# Shaping a nanobody against Rv3178

A bulky tryptophan on a helix marks this binding site, which extends across strands and loops rich in leucine, valine and proline. The target is Rv3178, a putative F420H(2)-dependent quinone reductase from Mycobacterium tuberculosis, and the binder is a nanobody. All structures and binding outcomes here are computed, not measured.

Target sequence: MRLGAGFRKPVPTLLLEHRSRKSGKNFVAPLLYITDRNNVIVVASALGQAENPQWYRNLPPNPDTHIQIGSDRRPVRAVVASSDERARLWPRPVDAYADFDSCQSWTERGIPVIILRPR

Starting nanobody: EVQLVESGGGVVQPGGSLRLSCAASGFFVSSSNMYWYRQAAGIERELIASIVPGGPTQYVDSVKGRFTISRDNSENTMYLQMNSLRAEDTGLYYCTASVPLEPSNMFHAKFYWGQGTLVTVSS

Modelled complex:
């Protein structure tokens, strides 16, 4: 009998490495994510983070970085999604409750969607 | 009401050890993503360790091998064991949690901060 052999559902959190514009030091941000084909998608939302999350401001000057999912550390390039990509990629509830309207409010505020491409 | 209360900070010499505790209320530590952050004077708060339901613990490079994050579900408490402490580990250490507001929307979570516990590594 093998204890602990049960499957664990995927952890929806990754660690994103980013380099501070101000100090030049490397930092790590824990982010919720979804996948889209070979890409990893994160959003720059204030609701689960500090109101002024620095990681997405640090990425445009240094877009080549790494993410860690579980024990797997991968190189990625960060790209801000276009309006059309953002509309397609924005997470939507499946068979949803009425609280879908609050998620639409965040979409309307232009919260950035960041595509993390494998490199 | 969600509350996170850190304890265990203090003054320690280089090479020493401390164990930080984070007593949680208003949610179960077993079902939430939880993290330790630290902040040195004049520097941005930085993530140092994470523990998530059913997933592995994760650490930033500066603390790997020296720090261990853990939890005790029966005490509803998270811990940070800090060994081989260095002067650069000095700072205010925060317990944090991402607690879902709705079960059907993974991006709808609120992030909570404790008040912090001060760790000073000095001779």
């Amino acid at each position: 009998m093998r204890l602990g052999a049960g499957f664990r559902k995927p952890v929806p959190t990754l660690l994103l490495e980013h380099r501070s514009r101000k100090s030049g030091k490397n930092f790590v941000a824990p982010l919720l994510y979804i996948t889209d084909r070979n890409n990893v998608i994160v959003v720059a939302s204030a609701l689960g983070q500090a109101e002024n999350p620095q990681w997405y401001r640090n990425l445009p000057p240094n877009p080549d970085t790494h993410i860690q999912i579980g024990s797997d550390r991968r190189p990625v390039r960060a790209v801000v999604a276009s309006s059309d990509e953002r509309a397609r990629l924005w997470p939507r509830p499946v068979d949803a409750y009425a609280d879908f309207d609050s998620c639409q409010s965040w979409t309307e505020r232009g919260i950035p969607v960041i595509i993390l491409r494998p490199r | 009401e969600v509350q996170l209360v850190e304890s265990g900070g203090g003054v320690v010499q280089p090479g020493g050890s401390l164990r930080l505790s984070c007593a949680a209320s208003g949610f179960f530590v077993s079902s939430s993503n939880m993290y330790w952050y630290r902040q040195a004077a004049g520097i941005e708060r930085e993530l140092i360790a994470s523990i998530v339901p059913g997933g592995p613990t994760q650490y930033v490079d500066s603390v790997k091998g020296r720090f261990t994050i853990s939890r005790d579900n029966s005490e509803n408490t998270m811990y940070l064991q800090m060994n081989s402490l260095r002067a650069e580990d000095t700072g205010l250490y925060y317990c944090t949690a991402s607690v879902p507001l709705e079960p059907s929307n993974m991006f709808h979570a609120k992030f909570y901060w404790g008040q912090g516990t001060l760790v000073t590594v000095s001779s």

Residues are numbered sequentially along each chain, not by an antibody scheme. Each round modifies the current lead, initially the starting nanobody, and is compared with it.

## CDR3 and the edge of CDR2

Q: What follows from histidine in place of Gln58 in CDR2, with phenylalanine in place of Met106 in CDR3?

A: Predicted binding hardly changes, and the lead stays. Gln58 rests against target Leu15 and hydrogen-bonds to the Gly70 backbone, while Met106 touches target Pro12 and Ile34. The variant cannot be placed confidently, so the new rings' contacts are unknown.

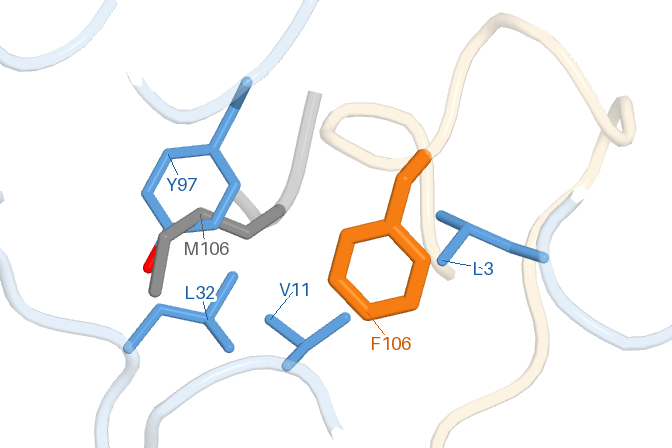
Phenylalanine (orange) in place of Met106 (gray), with target Val11, Leu32 and Tyr97 (blue) and the old binder overlaid on the new pose. Each close-up shows one of several predicted models, with close polar atoms joined by dashes; the text counts only contacts that most of the models share.

Q: How does asparagine in place of Glu102 in CDR3 fare?

A: It ranks lower. Glu102 lies near the target's negative Asp99, so a neutral amide might be expected to ease repulsion. The new pose is uncertain, and the contacts do not explain the loss.

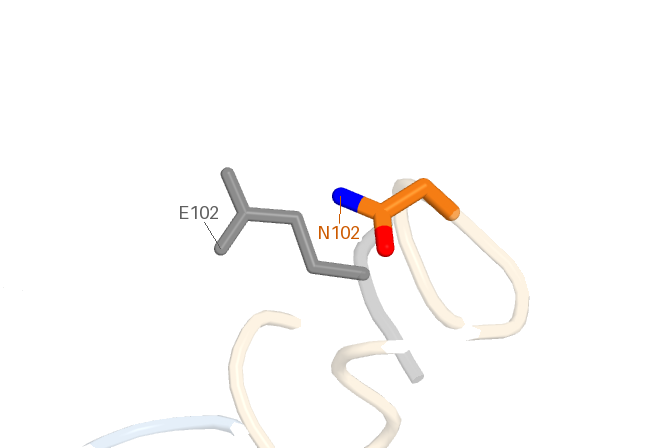
Asparagine in place of Glu102, with the old binder overlaid and no target residue near enough to draw.

Q: What about leucine in place of Gln58?

A: Computed binding holds level, and the mutation is not kept. Leucine cannot form the side-chain hydrogen bond to target Gly70. Hydrophobic contact with Leu15 might compensate, but no reliable pose confirms this.

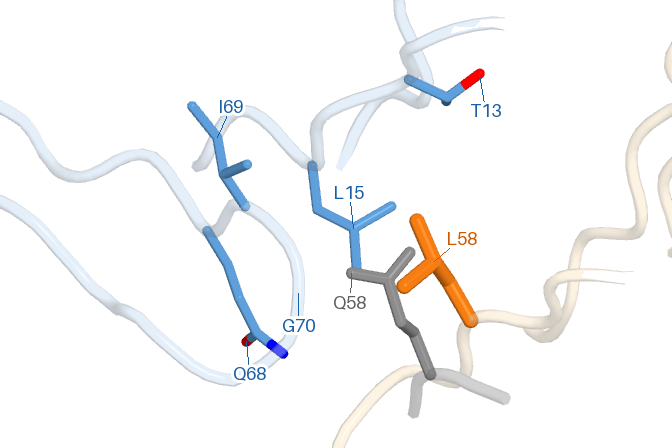
Leucine in place of Gln58, with target Thr13, Leu15 and Gly70.

Q: What does aspartate in place of Ala109 in CDR3 do?

A: The ranking is about the same, so alanine stays. Its hydrogen bond to target Gly48 joins backbone to backbone and could plausibly survive a different side chain, although aspartate's placement is unresolved.

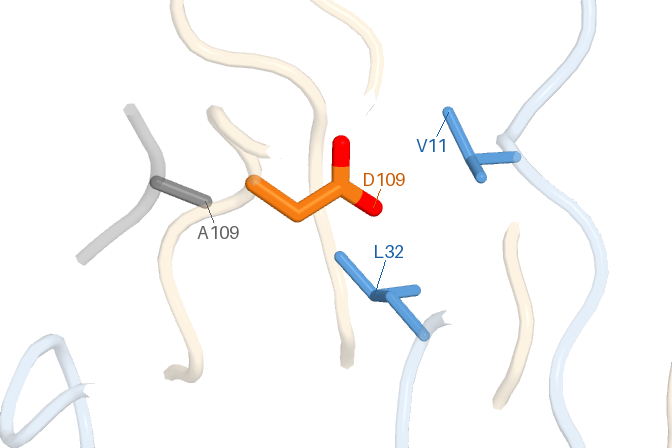
Aspartate in place of Ala109, with target Val11 and Leu32.

Q: And threonine in place of the neighboring His108?

A: Predicted affinity is essentially unchanged, and histidine stays. Its ring lies against target Leu47 and Trp106, the helical tryptophan. Threonine's contacts are uncertain, but the tie suggests that the ring is dispensable in this lead.

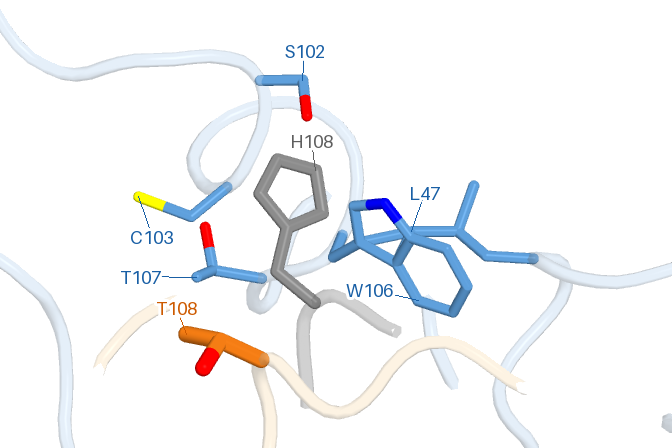
Threonine in place of His108, with target Leu47, Ser102 and Trp106.

Q: How does valine in place of Phe107 in CDR3 compare?

A: Computed binding goes down. Phe107 nestles among target Leu32, Ile34, Val43 and Pro91. No dependable pose emerges, but valine is probably too small to cover this hydrophobic patch.

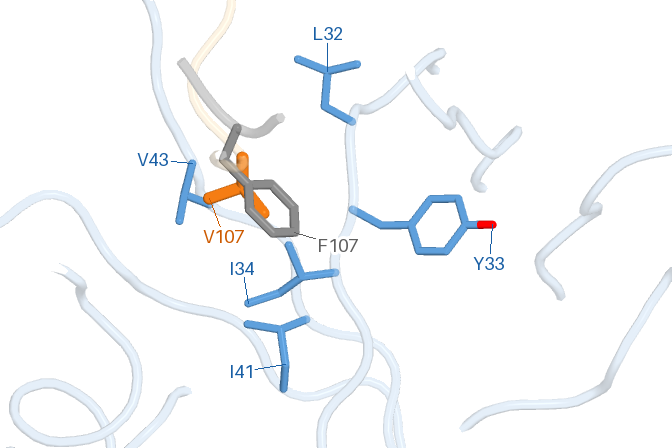
Valine in place of Phe107, with target Leu32, Ile34 and Val43 and the old binder overlaid.

Q: What happens with leucine in place of both Glu102 and Phe107?

A: Predicted binding is weaker. The binder gives up its charge near target Asp99 and its ring in the hydrophobic patch, and the resulting pose is unclear. Either mutation, or both, could be responsible.

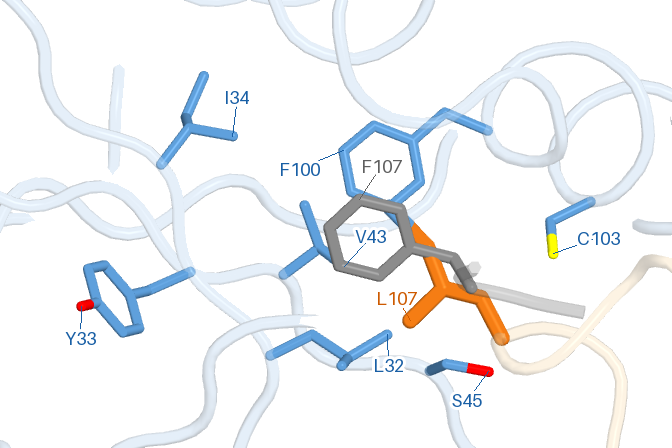
Leucine in place of Phe107, with target Leu32, Tyr33, Ile34 and Val43.

Q: What about isoleucine in place of Phe107, on its own?

A: This is computed to be unfavorable, leaving the starting design as the current lead. Isoleucine's contacts cannot be assigned. Together with the valine round, the result suggests that the patch needs the size or flat face of a ring as well as hydrophobicity.

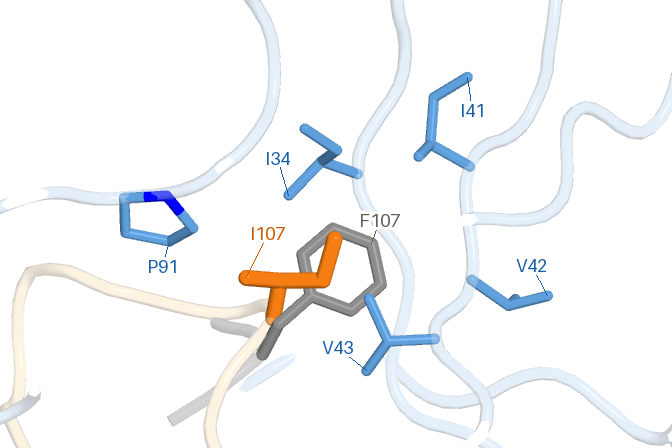
Isoleucine in place of Phe107, with target Ile34, Val43 and Pro91 and the old binder overlaid.

## Across the three CDR loops

Q: What comes of threonine in place of Phe28 in CDR1, with aspartate in place of Val52 in CDR2?

A: Predicted binding is far stronger, and this becomes the current lead. Neither old residue touches the target consistently, nor does Thr28. Asp52, however, sits against target Pro12 and hydrogen-bonds to both the backbone and side chain of Thr13. The pose shifts, so binder Gln58 also bonds to the Thr13 backbone, and Glu102 is no longer close to target Asp99.

A carboxylate can accept hydrogen bonds from both an amide NH and a hydroxyl, which makes Asp52 the likelier cause. Still, this round does not separate the mutations.

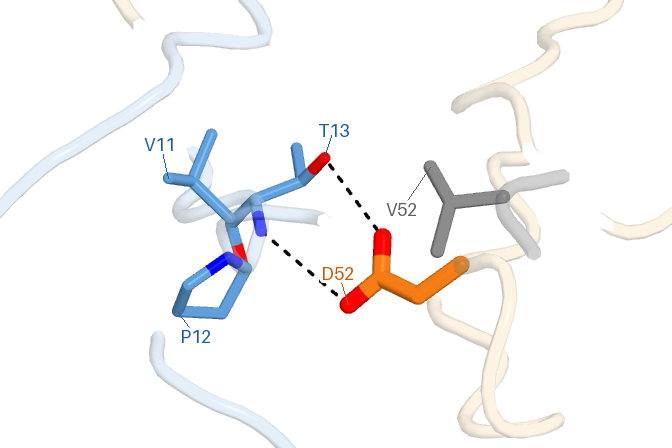
Aspartate in place of Val52, with target Val11, Pro12 and Thr13.

Q: How does serine in place of both Asn33 in CDR1 and Asn105 in CDR3 fare?

A: It ranks level with the current lead and is set aside. Ser33 retains asparagine's hydrogen bond to target Thr13 but loses the Val11 backbone bond and the Leu32 contact. Position 105 leaves target Trp106 and only grazes Tyr97.

In the shifted pose, binder Met106 loses target Val11, while binder Asp52 and Ser104 gain packing against Thr13 and Arg8, respectively. These gains and losses may cancel.

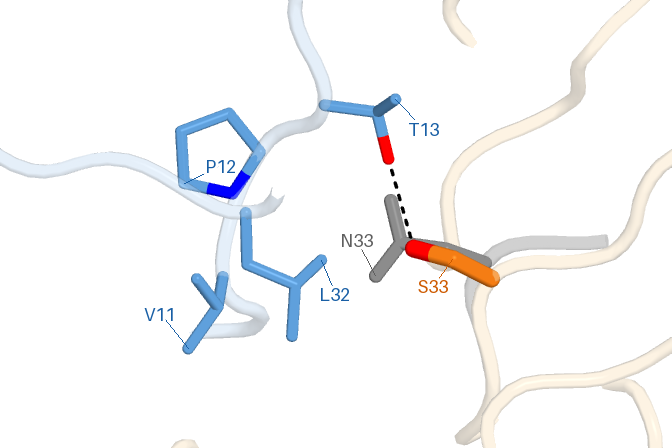
Serine in place of Asn33, with target Val11, Thr13 and Leu32.

Q: What does lysine in place of Met106 do?

A: Predicted affinity increases, and the mutation is carried forward. Methionine by now touches only target Val11, whereas lysine lies against both Val11 and Arg8. Binder Phe107 also reaches Val11. Lysine and arginine are both positive, so improved packing is a more plausible explanation than attraction between them.

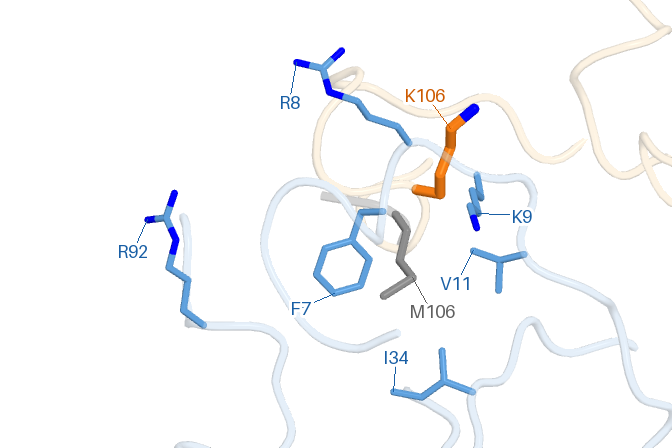
Lysine in place of Met106, with target Arg8, Lys9 and Val11.

Q: What follows from leucine in place of Asp52, with valine in place of Pro53, both in CDR2?

A: Computed binding goes down sharply, and the lead stands. Leu52 touches target Thr13 without aspartate's hydrogen bonds, and Val53 loses proline's contact with target Pro10. As the pose moves, binder Asn33 lets go of Val11 and Leu32, and binder Tyr35 loses its bond to Thr13.

Binder Glu46 gains a salt bridge to target Lys25 and contact with Phe27, and binder Ser50 meets Leu15, but these do not compensate. Disruption of the Thr13 network is the likely cause, although losing proline may contribute.

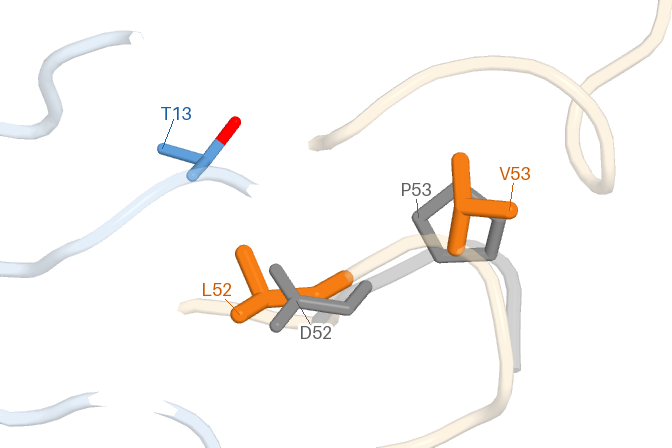
Leucine in place of Asp52 and valine in place of Pro53, with target Thr13 and the old binder overlaid.

## Within CDR3 and CDR1

Q: How does proline in place of Lys106 compare?

A: It ranks slightly higher and becomes the current lead. Proline keeps the contact with target Val11 and drops Arg8, so that second contact appears unnecessary. Stiffening the loop or removing a positive charge near arginine could explain the small gain.

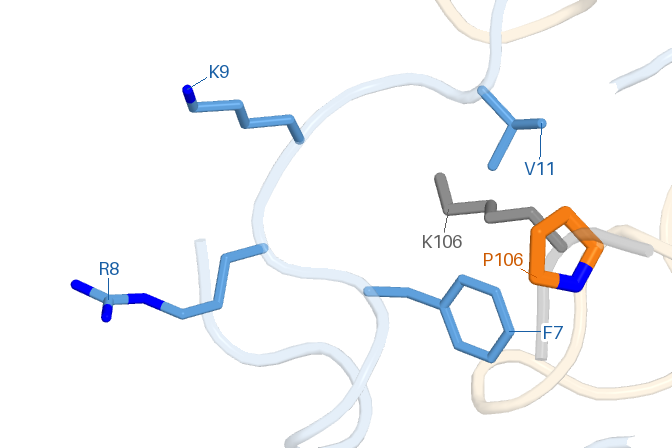
Proline in place of Lys106, with target Arg8 and Val11.

Q: What about tyrosine in place of Asn105?

A: Predicted affinity stays about the same, so asparagine remains. In this lead it merely brushes target Trp90 and Trp106. Tyrosine hydrogen-bonds to Trp90 and presses against Trp90, Phe100, Cys103 and Trp106. Binder Ser31 also touches target Gly6 and bonds to its backbone, while binder Pro103 meets Leu3. The richer contacts leave the tie unexplained.

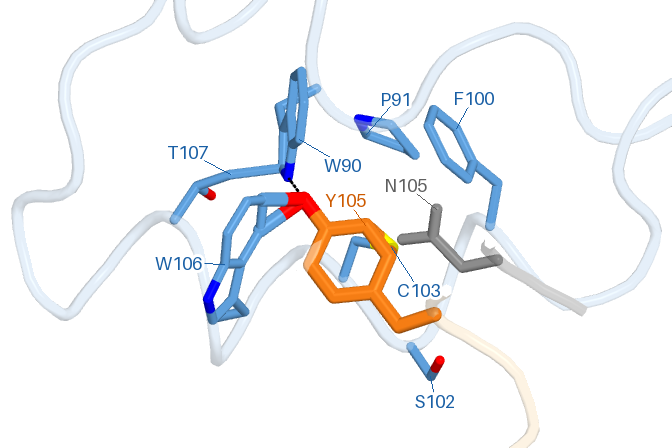
Tyrosine in place of Asn105, with target Trp90, Phe100, Cys103 and Trp106.

Q: What does proline in place of Asn33 do?

A: Predicted binding is weaker, and the mutation is dropped. Asparagine's hydrogen bonds to target Val11 and Thr13 disappear, and proline only skims Thr13 and Leu32. The pose shifts, separating binder Tyr35 from Thr13 and binder Glu44 from Phe27. New bonds from binder Glu102 and Ser104 to target Val94 and Arg8, respectively, do not make up the difference. Unlike asparagine or serine, proline cannot donate a hydrogen bond, which may explain the loss.

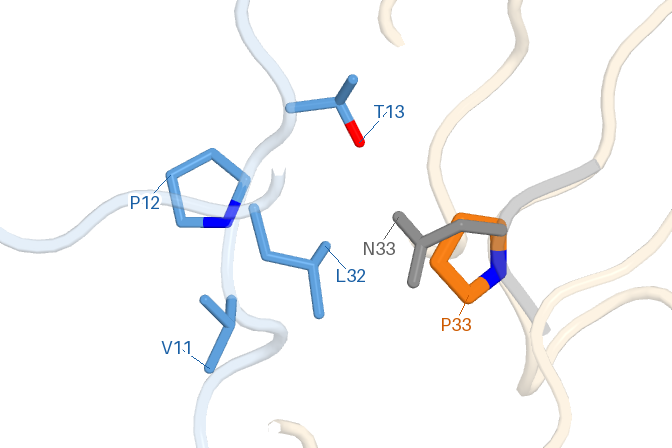
Proline in place of Asn33, with target Val11, Thr13 and Leu32.

## The whole interface

The best design carries threonine in place of Phe28, aspartate in place of Val52 and proline in place of Met106. It ranks far higher than the start, and its interface is predicted with moderate confidence.

Final nanobody: EVQLVESGGGVVQPGGSLRLSCAASGFTVSSSNMYWYRQAAGIERELIASIDPGGPTQYVDSVKGRFTISRDNSENTMYLQMNSLRAEDTGLYYCTASVPLEPSNPFHAKFYWGQGTLVTVSS

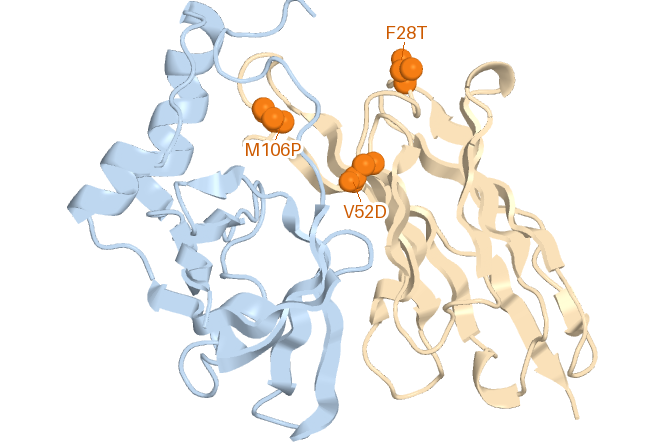
The final complex, with the target pale blue, the binder pale orange and side chains that differ from the start as orange spheres.

The predictions favor a polar network around target Thr13: aspartate at binder position 52, supported by Asn33, Tyr35 and Gln58, with Pro53 alongside. They also favor phenylalanine at 107 for the hydrophobic patch around target Leu32, Ile34 and Val43. At 106, beside target Val11, proline narrowly leads lysine, which outranks methionine. Framework Tyr37, Leu47 and Val60 together cover target Leu15, Val28 and Pro30, although no round tests them.

The modelled results argue against smaller aliphatic residues at 107, proline at 33, and the leucine and valine pair at 52 and 53. They also prefer glutamate over asparagine at 102, where the final design hydrogen-bonds to target Ser102. Tyrosine's extra bulk at 105 brings no predicted advantage.